Variants of a minibinder against an RNase H type-1 domain

A loop histidine lay at the centre of this binding site, touched by more binder residues than any of its neighbours. It belonged to the target, an RNase H type-1 domain-containing protein from Triticinae, of which the sequence shown may be one domain. Structures and binding outcomes alike were computed, and nothing was measured.

Target sequence: MVNVDAAVFSQSQRMGIGIVIRNHLGVVLAAKRRYVNQEVNPELAEAMAMRCALEFAEEAGFQSIVVASDCETLVTKVKNVAMDRSQIGAITFDIKRGASKFVSCLFTNINRSCNEAAHVLARSSEHDCGSCWFNVVPDVIRTIICNEQSLIE

Starting 69-residue binder: SERKAREVIRMYLEFDDEKIGDFIRFLANTYTIKELEEFMEAAKKMKSAHHGAYLLAILEQALIERKAQ

Predicted starting complex, target first:
Amino acid sequence: MVNVDAAVFSQSQRMGIGIVIRNHLGVVLAAKRRYVNQEVNPELAEAMAMRCALEFAEEAGFQSIVVASDCETLVTKVKNVAMDRSQIGAITFDIKRGASKFVSCLFTNINRSCNEAAHVLARSSEHDCGSCWFNVVPDVIRTIICNEQSLIE
Amino acid sequence: SERKAREVIRMYLEFDDEKIGDFIRFLANTYTIKELEEFMEAAKKMKSAHHGAYLLAILEQALIERKAQ
Repeated sequence: MVNVDAAVFSQSQRMGIGIVIRNHLGVVLAAKRRYVNQEVNPELAEAMAMRCALEFAEEAGFQSIVVASDCETLVTKVKNVAMDRSQIGAITFDIKRGASKFVSCLFTNINRSCNEAAHVLARSSEHDCGSCWFNVVPDVIRTIICNEQSLIE
Repeated sequence: SERKAREVIRMYLEFDDEKIGDFIRFLANTYTIKELEEFMEAAKKMKSAHHGAYLLAILEQALIERKAQ
């Protein structure tokens, strides 16, 4: 599962991206944090983050993914076959094109409480610039991941 | 029906992530629309939010494929 979130930093007019990739058992396989020198509305920020997540998952060699976002309107737009000519429509077009590169790519909406790891990683980008992690849990989300793992039976 | 939901959860816990398409196709070909909808309700009640969300995404796609037949 590819958990993705964006954070908007209104004071600095920037945004952050957090991406956490786990297998279906909840084991962290990869993570990415990115700081972006651009402020946009929250839905557009989430769309930019989702596009980044697909690029990261492809580069990391994943072939079958479930992309999870707490932005319901974005998930609905990405699953819709109709073209959207707005600014967000250009990004959702890129997302749909990126999804076609996978053997399987599903999109699902999740509660914010279920996306906390991605959100914390995105927010942490304000003080620590971009990083990638492979087969290791970023320290900033370790407690969240451990708590979620304790619920697996 | 409840026994079937528990069996689907066990199969989900053991499936190969890279074969998610095969698992979706299996579910779509094995269970009825009503059964798949019941399994979706069971997925919403799982203790693990991660497992619940993951299984729900699988079942939603299986339901779409079942209805397209």

The binder surrounded that histidine, His24, with Tyr12 and Leu13 from its first helix, Phe15 and Asp17 from the following loop, and His50, His51 and Tyr54 from its fourth helix. Farther along that helix, Ala57 and Gln61 rested on the target's strands. Each variant was made from the best design so far, the incumbent, and compared with it.

With methionine in place of Gln61, predicted binding was diminished. Both side chains lay against the target's Leu106, so the contacts did not explain the loss.

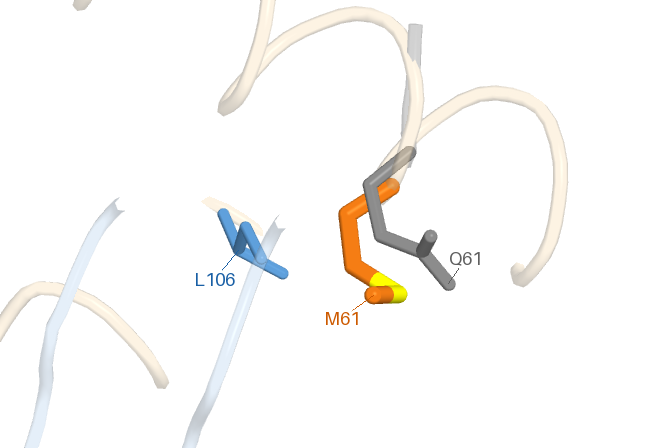
Methionine (orange) in place of Gln61 (gray), with target Leu106 (blue). The close-ups each come from a single predicted structure, whose polar contacts are dashed; the description keeps to bonds found in a majority of the models.

Arginine in place of Phe15 made for a worse predicted binder. The phenyl ring had rested on the target's His24, whereas the arginine variant could not be placed reliably. A flexible, charged chain was probably a poor substitute for a flat ring.

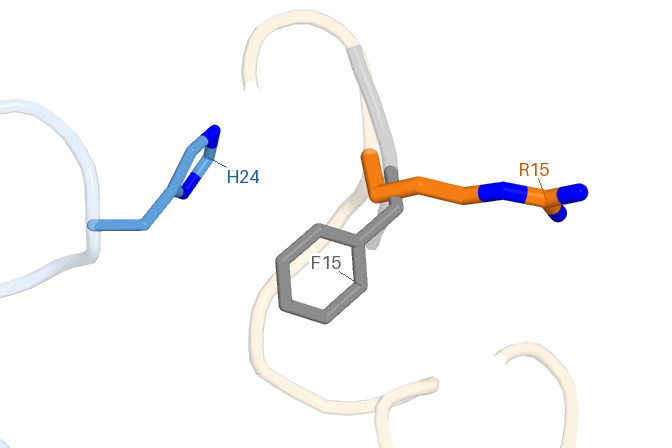
Arginine in place of Phe15, with target His24.

With glutamine in place of Glu14, the binder was predicted to match the incumbent. Either residue at this first-helix position only grazed the target's His24, suggesting that the charge mattered little. Glu14 stayed.

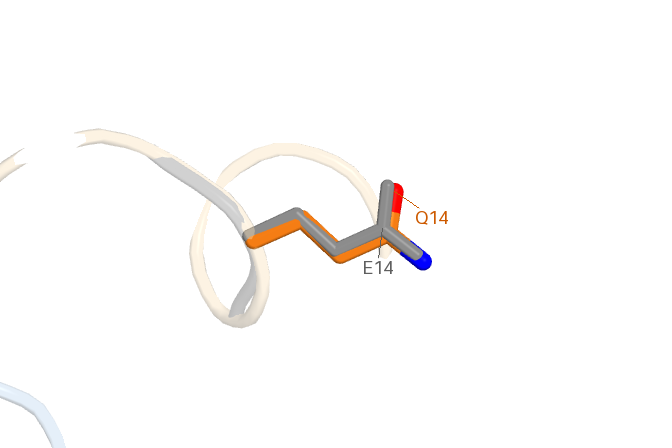
Glutamine in place of Glu14, with no target residue near enough to draw.

The form with histidine in place of Phe15 was expected to grip the target about as tightly. Its ring preserved the contact with target His24, supporting a preference for an aromatic side chain. The incumbent kept phenylalanine.

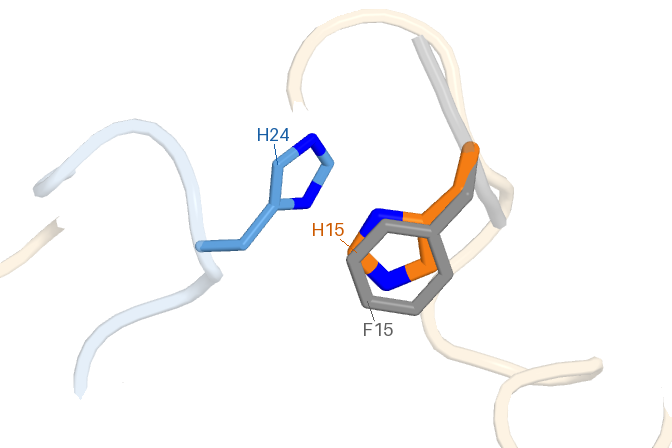
Histidine in place of Phe15, with target His24.

With asparagine in place of Tyr54, the modelled complex held together less tightly. Tyrosine had spanned the target's Met1, His24 and Val66, and without it no dependable pose emerged. Asparagine was probably too small and polar to cover this largely hydrophobic patch.

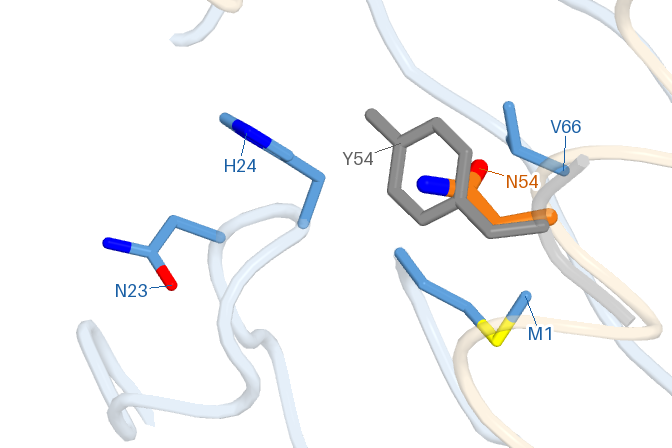
Asparagine in place of Tyr54, with target Met1, His24 and Val66.

The variant with arginine in place of Ile20 was dropped, with far worse predicted binding. This second-helix isoleucine had only skimmed the target's Ser64, Val66, Ser104 and Leu106, yet its replacement left the pose uncertain. There may have been little room for a long, charged chain against those strands.

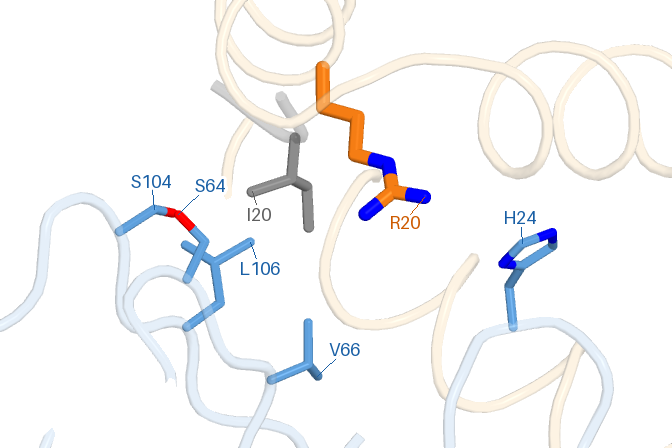
Arginine in place of Ile20, with target Ser64, Val66, Ser104 and Leu106.

Glutamine in place of His51 greatly enhanced predicted binding, and this variant became the incumbent. Histidine had hydrogen-bonded to the target's His24 backbone and touched Leu25 and Ile152. Glutamine lay against Leu25 and bonded to its backbone instead, while binder Ala49 lost contact with target Cys114 and binder His50 lost its bond to His24. A slimmer, flexible amide may have fitted this loop better than a rigid ring.

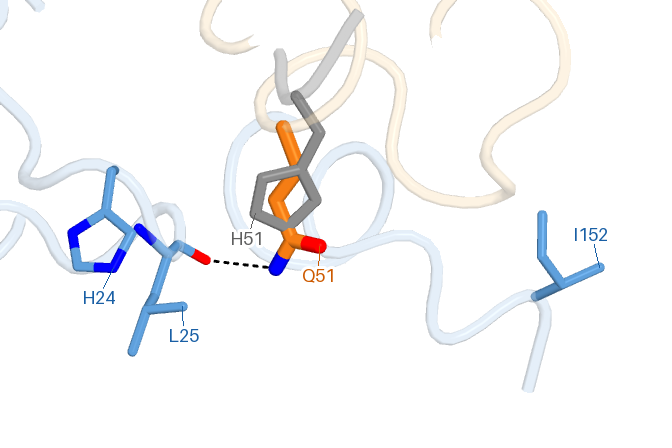
Glutamine in place of His51, with target His24, Leu25 and Ile152.

Arginine in place of Gln51 made for a far worse predicted binder. Glutamine's contacts with target Leu25 gave way to an unreliable pose, perhaps because of arginine's extra length or its charge.

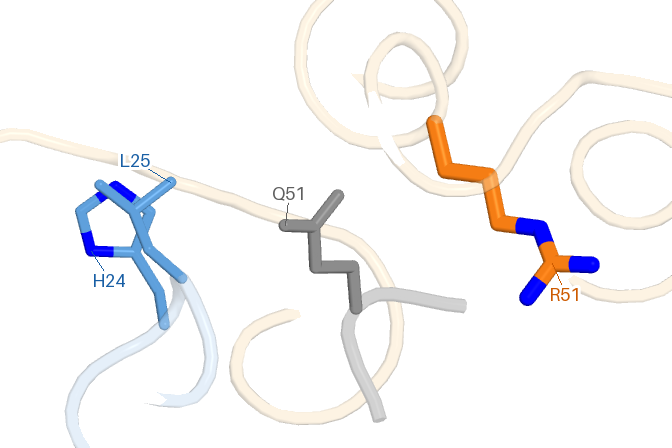
Arginine in place of Gln51, overlaid on the earlier pose, with target His24 and Leu25.

With valine in place of Leu13, the binder matched the incumbent in predicted binding, and leucine stayed. This position bonded to target His24 through its backbone, which valine also supplied. Binder Gln51 lost its bond to target Leu25 at no evident cost, so that bond alone was unlikely to explain glutamine's advantage.

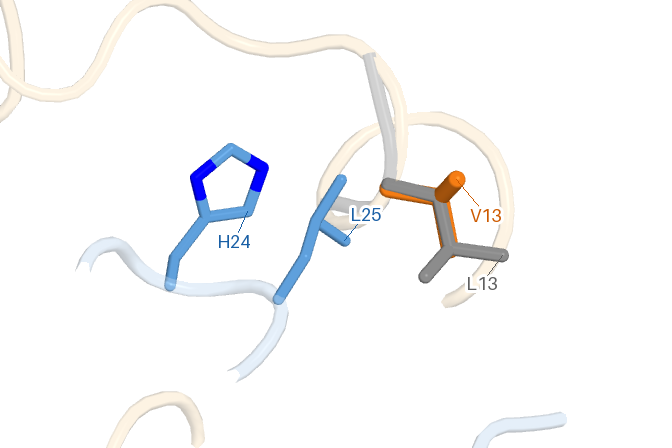
Valine in place of Leu13, with target His24 and Leu25.

The form with leucine in place of Tyr12 was predicted to grip less tightly. Tyrosine had both pressed against and hydrogen-bonded to target His24, which leucine scarcely reached. Contacts elsewhere came and went, but the missing ring was a plausible cause.

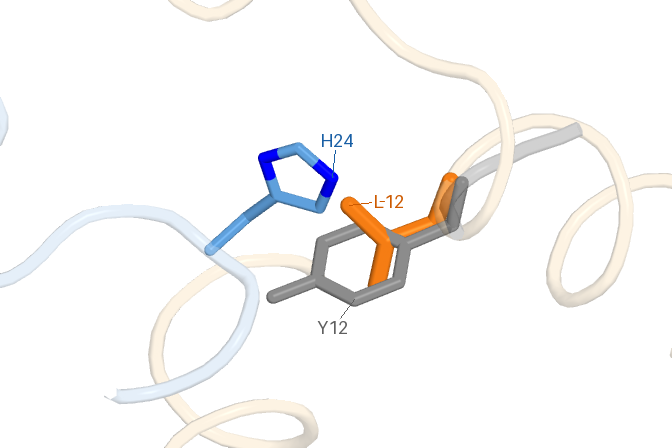
Leucine in place of Tyr12, with target His24.

With arginine in place of Leu13, the modelled complex was about as tight as the incumbent's. Arginine kept the backbone bond to target His24, reached Leu25 and bonded to the Glu153 backbone. Binder Gln51 meanwhile traded target Leu25 for Glu153. Gains and losses may have cancelled, and the mutation was not kept.

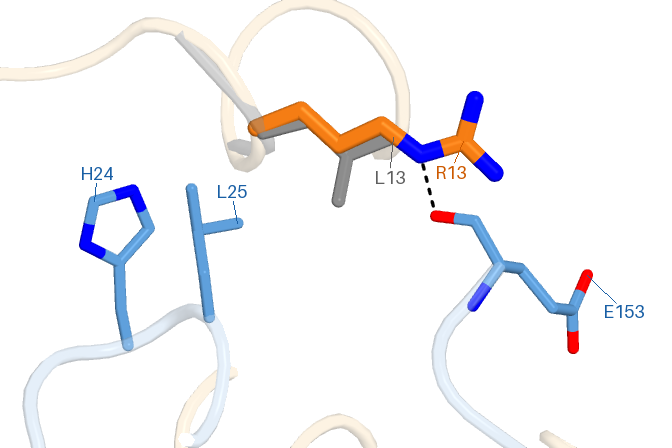
Arginine in place of Leu13, with target His24, Leu25 and Glu153.

The variant with phenylalanine in place of Tyr12 was a keeper, predicted to bind better. The ring stayed against target His24 although this position's hydrogen bonds disappeared, as did Gln51's bond to target Leu25. Binder Ile20 settled against target Ser64 and Ile65, and binder Ile24 against target Leu106. Since leucine had brought similar strand contacts yet fared worse, the ring appeared to be the useful part, and the hydroxyl dispensable.

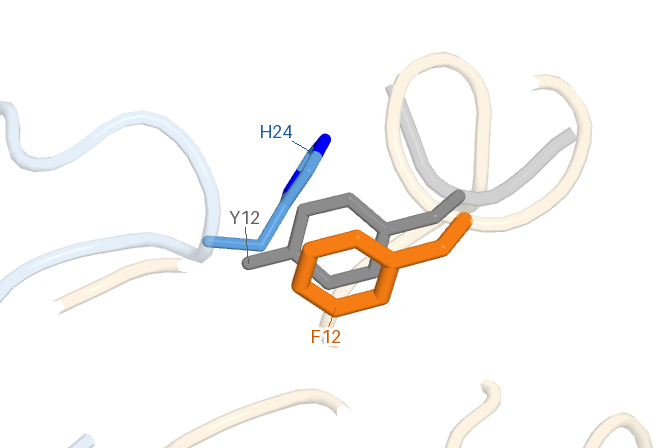
Phenylalanine in place of Tyr12, with target His24.

Tyrosine in place of Ser48, in a binder loop, diminished predicted binding. Serine had just brushed target Leu151, whereas tyrosine reached Gln149 and Ser150. However, binder Ile20 lost its new strand contacts and binder Lys47 parted from target Glu153, suggesting that the added bulk disturbed the wider fit.

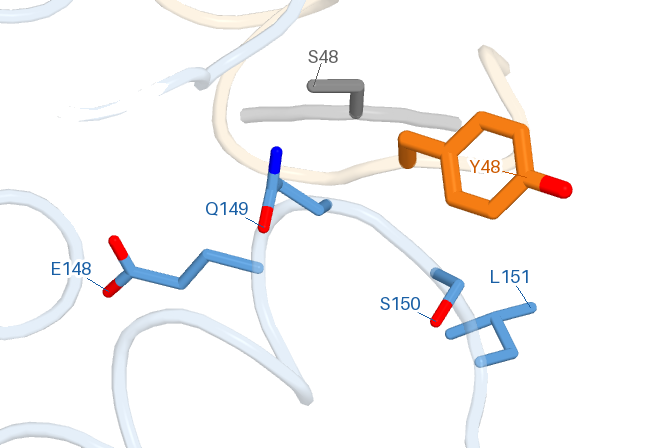
Tyrosine in place of Ser48, with target Glu148, Gln149, Ser150 and Leu151.

Asparagine in place of Asp17 made for a weaker binder in the prediction. Packing against target Asn23 and His24 and the hydrogen bonds to His24 all survived, leaving the loss unexplained by contacts. A charged carboxylate may have been a better partner for histidine than a neutral amide.

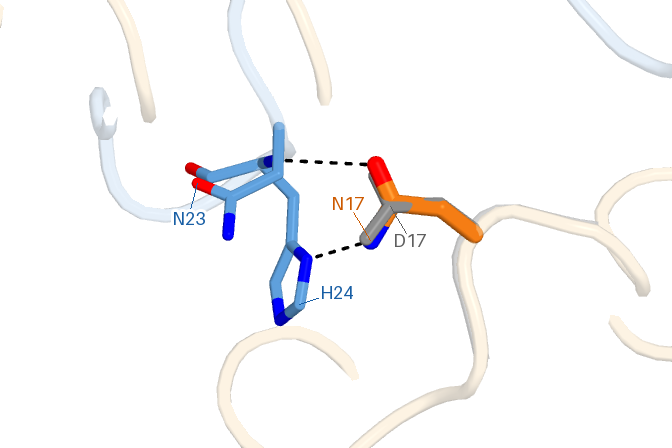
Asparagine in place of Asp17, with target Asn23 and His24.

With arginine in place of Gln51, now alongside Phe12, the binder was predicted to fall far short of the incumbent. Glutamine had only lightly touched target His24 and Leu25 in this background, yet arginine again yielded no trustworthy pose. Sparse contacts evidently did not mean that any side chain would fit.

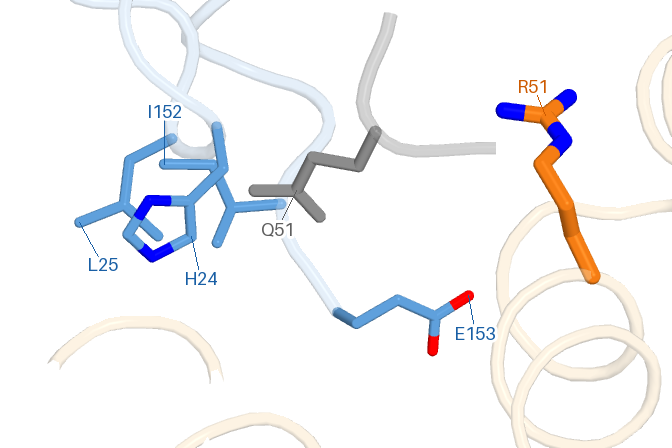
Arginine in place of Gln51, overlaid on the earlier pose, with target His24, Leu25, Ile152 and Glu153.

The form with tyrosine in place of Gln51 was expected to grip far less tightly. Where glutamine had made glancing contact, tyrosine leaned on target His24 and Ile152. Binder Ser48 and Ala49 gained contacts too, but His50 lost its bond to target Arg22 and its contact with Gly26. Like histidine and arginine, tyrosine may have been too bulky here.

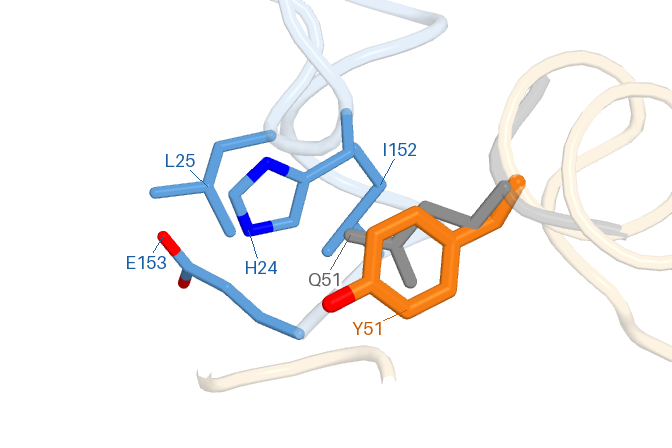
Tyrosine in place of Gln51, with target His24, Leu25, Ile152 and Glu153.

With glutamate in place of Phe15, the modelled complex was weaker than the incumbent's. Ring packing against target His24 was replaced by a hydrogen bond from the binder's backbone, and binder Ile20 and Ile24 lost strand contacts. Both charges had now fared worse here than either ring.

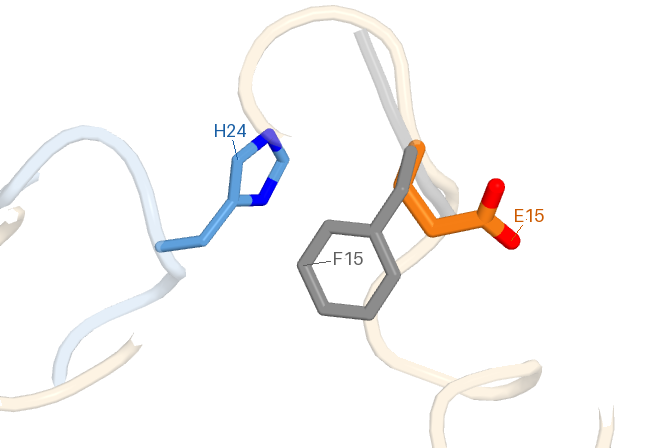
Glutamate in place of Phe15, with target His24.

The variant with tyrosine in place of His50 was kept, with better predicted binding. Both rings lay against the target's Met1, Arg22 and Gly26 and bonded to the Asn23 backbone. Tyrosine exchanged histidine's bond to the Arg22 side chain for bonds to the backbones of Met1 and Arg22, plausibly through its longer reach. Contacts with the target's tail shifted too, with binder Leu13 and Ser48 gaining and Lys47 losing.

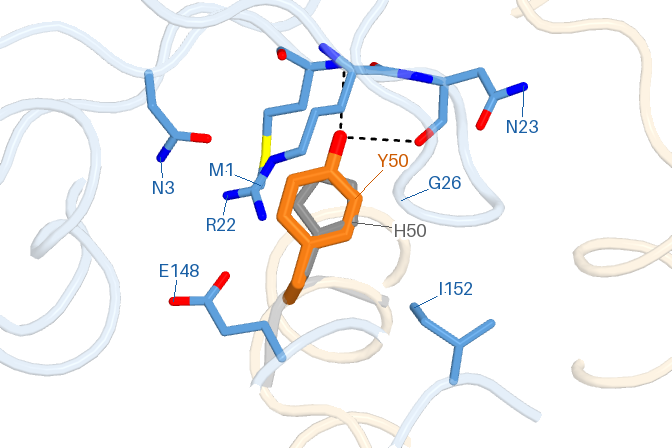
Tyrosine in place of His50, with target Met1, Arg22, Asn23 and Gly26.

That variant was the best overall. It carried Phe12, Tyr50 and Gln51, had a confidently modelled interface, and was predicted to bind far better than the start.

Final sequence: SERKAREVIRMFLEFDDEKIGDFIRFLANTYTIKELEEFMEAAKKMKSAYQGAYLLAILEQALIERKAQ

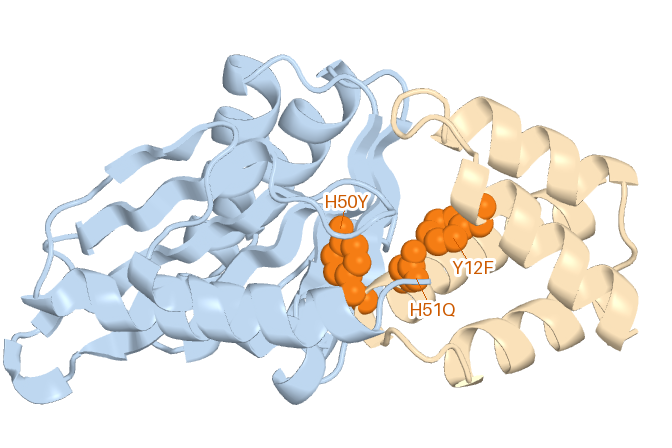
The final complex, with the target pale blue, the binder pale orange and the side chains that differ from the start as orange spheres.

The predictions favored a binder that surrounded the target's His24 with rings and an acid: phenylalanine at binder position 12, phenylalanine or histidine at 15, tyrosine at 54 and aspartate at 17. They also favored tyrosine at 50, reaching the target's backbone, and a slim, neutral glutamine at 51, which gave the largest gain. Facing the target's strands, isoleucine at 20 and glutamine at 61 were worth keeping, though each met only one alternative. Positions 13 and 14 tolerated the changes tried. The mutations to avoid were those that removed the ring at 12, 15 or 54, neutralized 17, put arginine at 20, or added bulk at 48 or 51.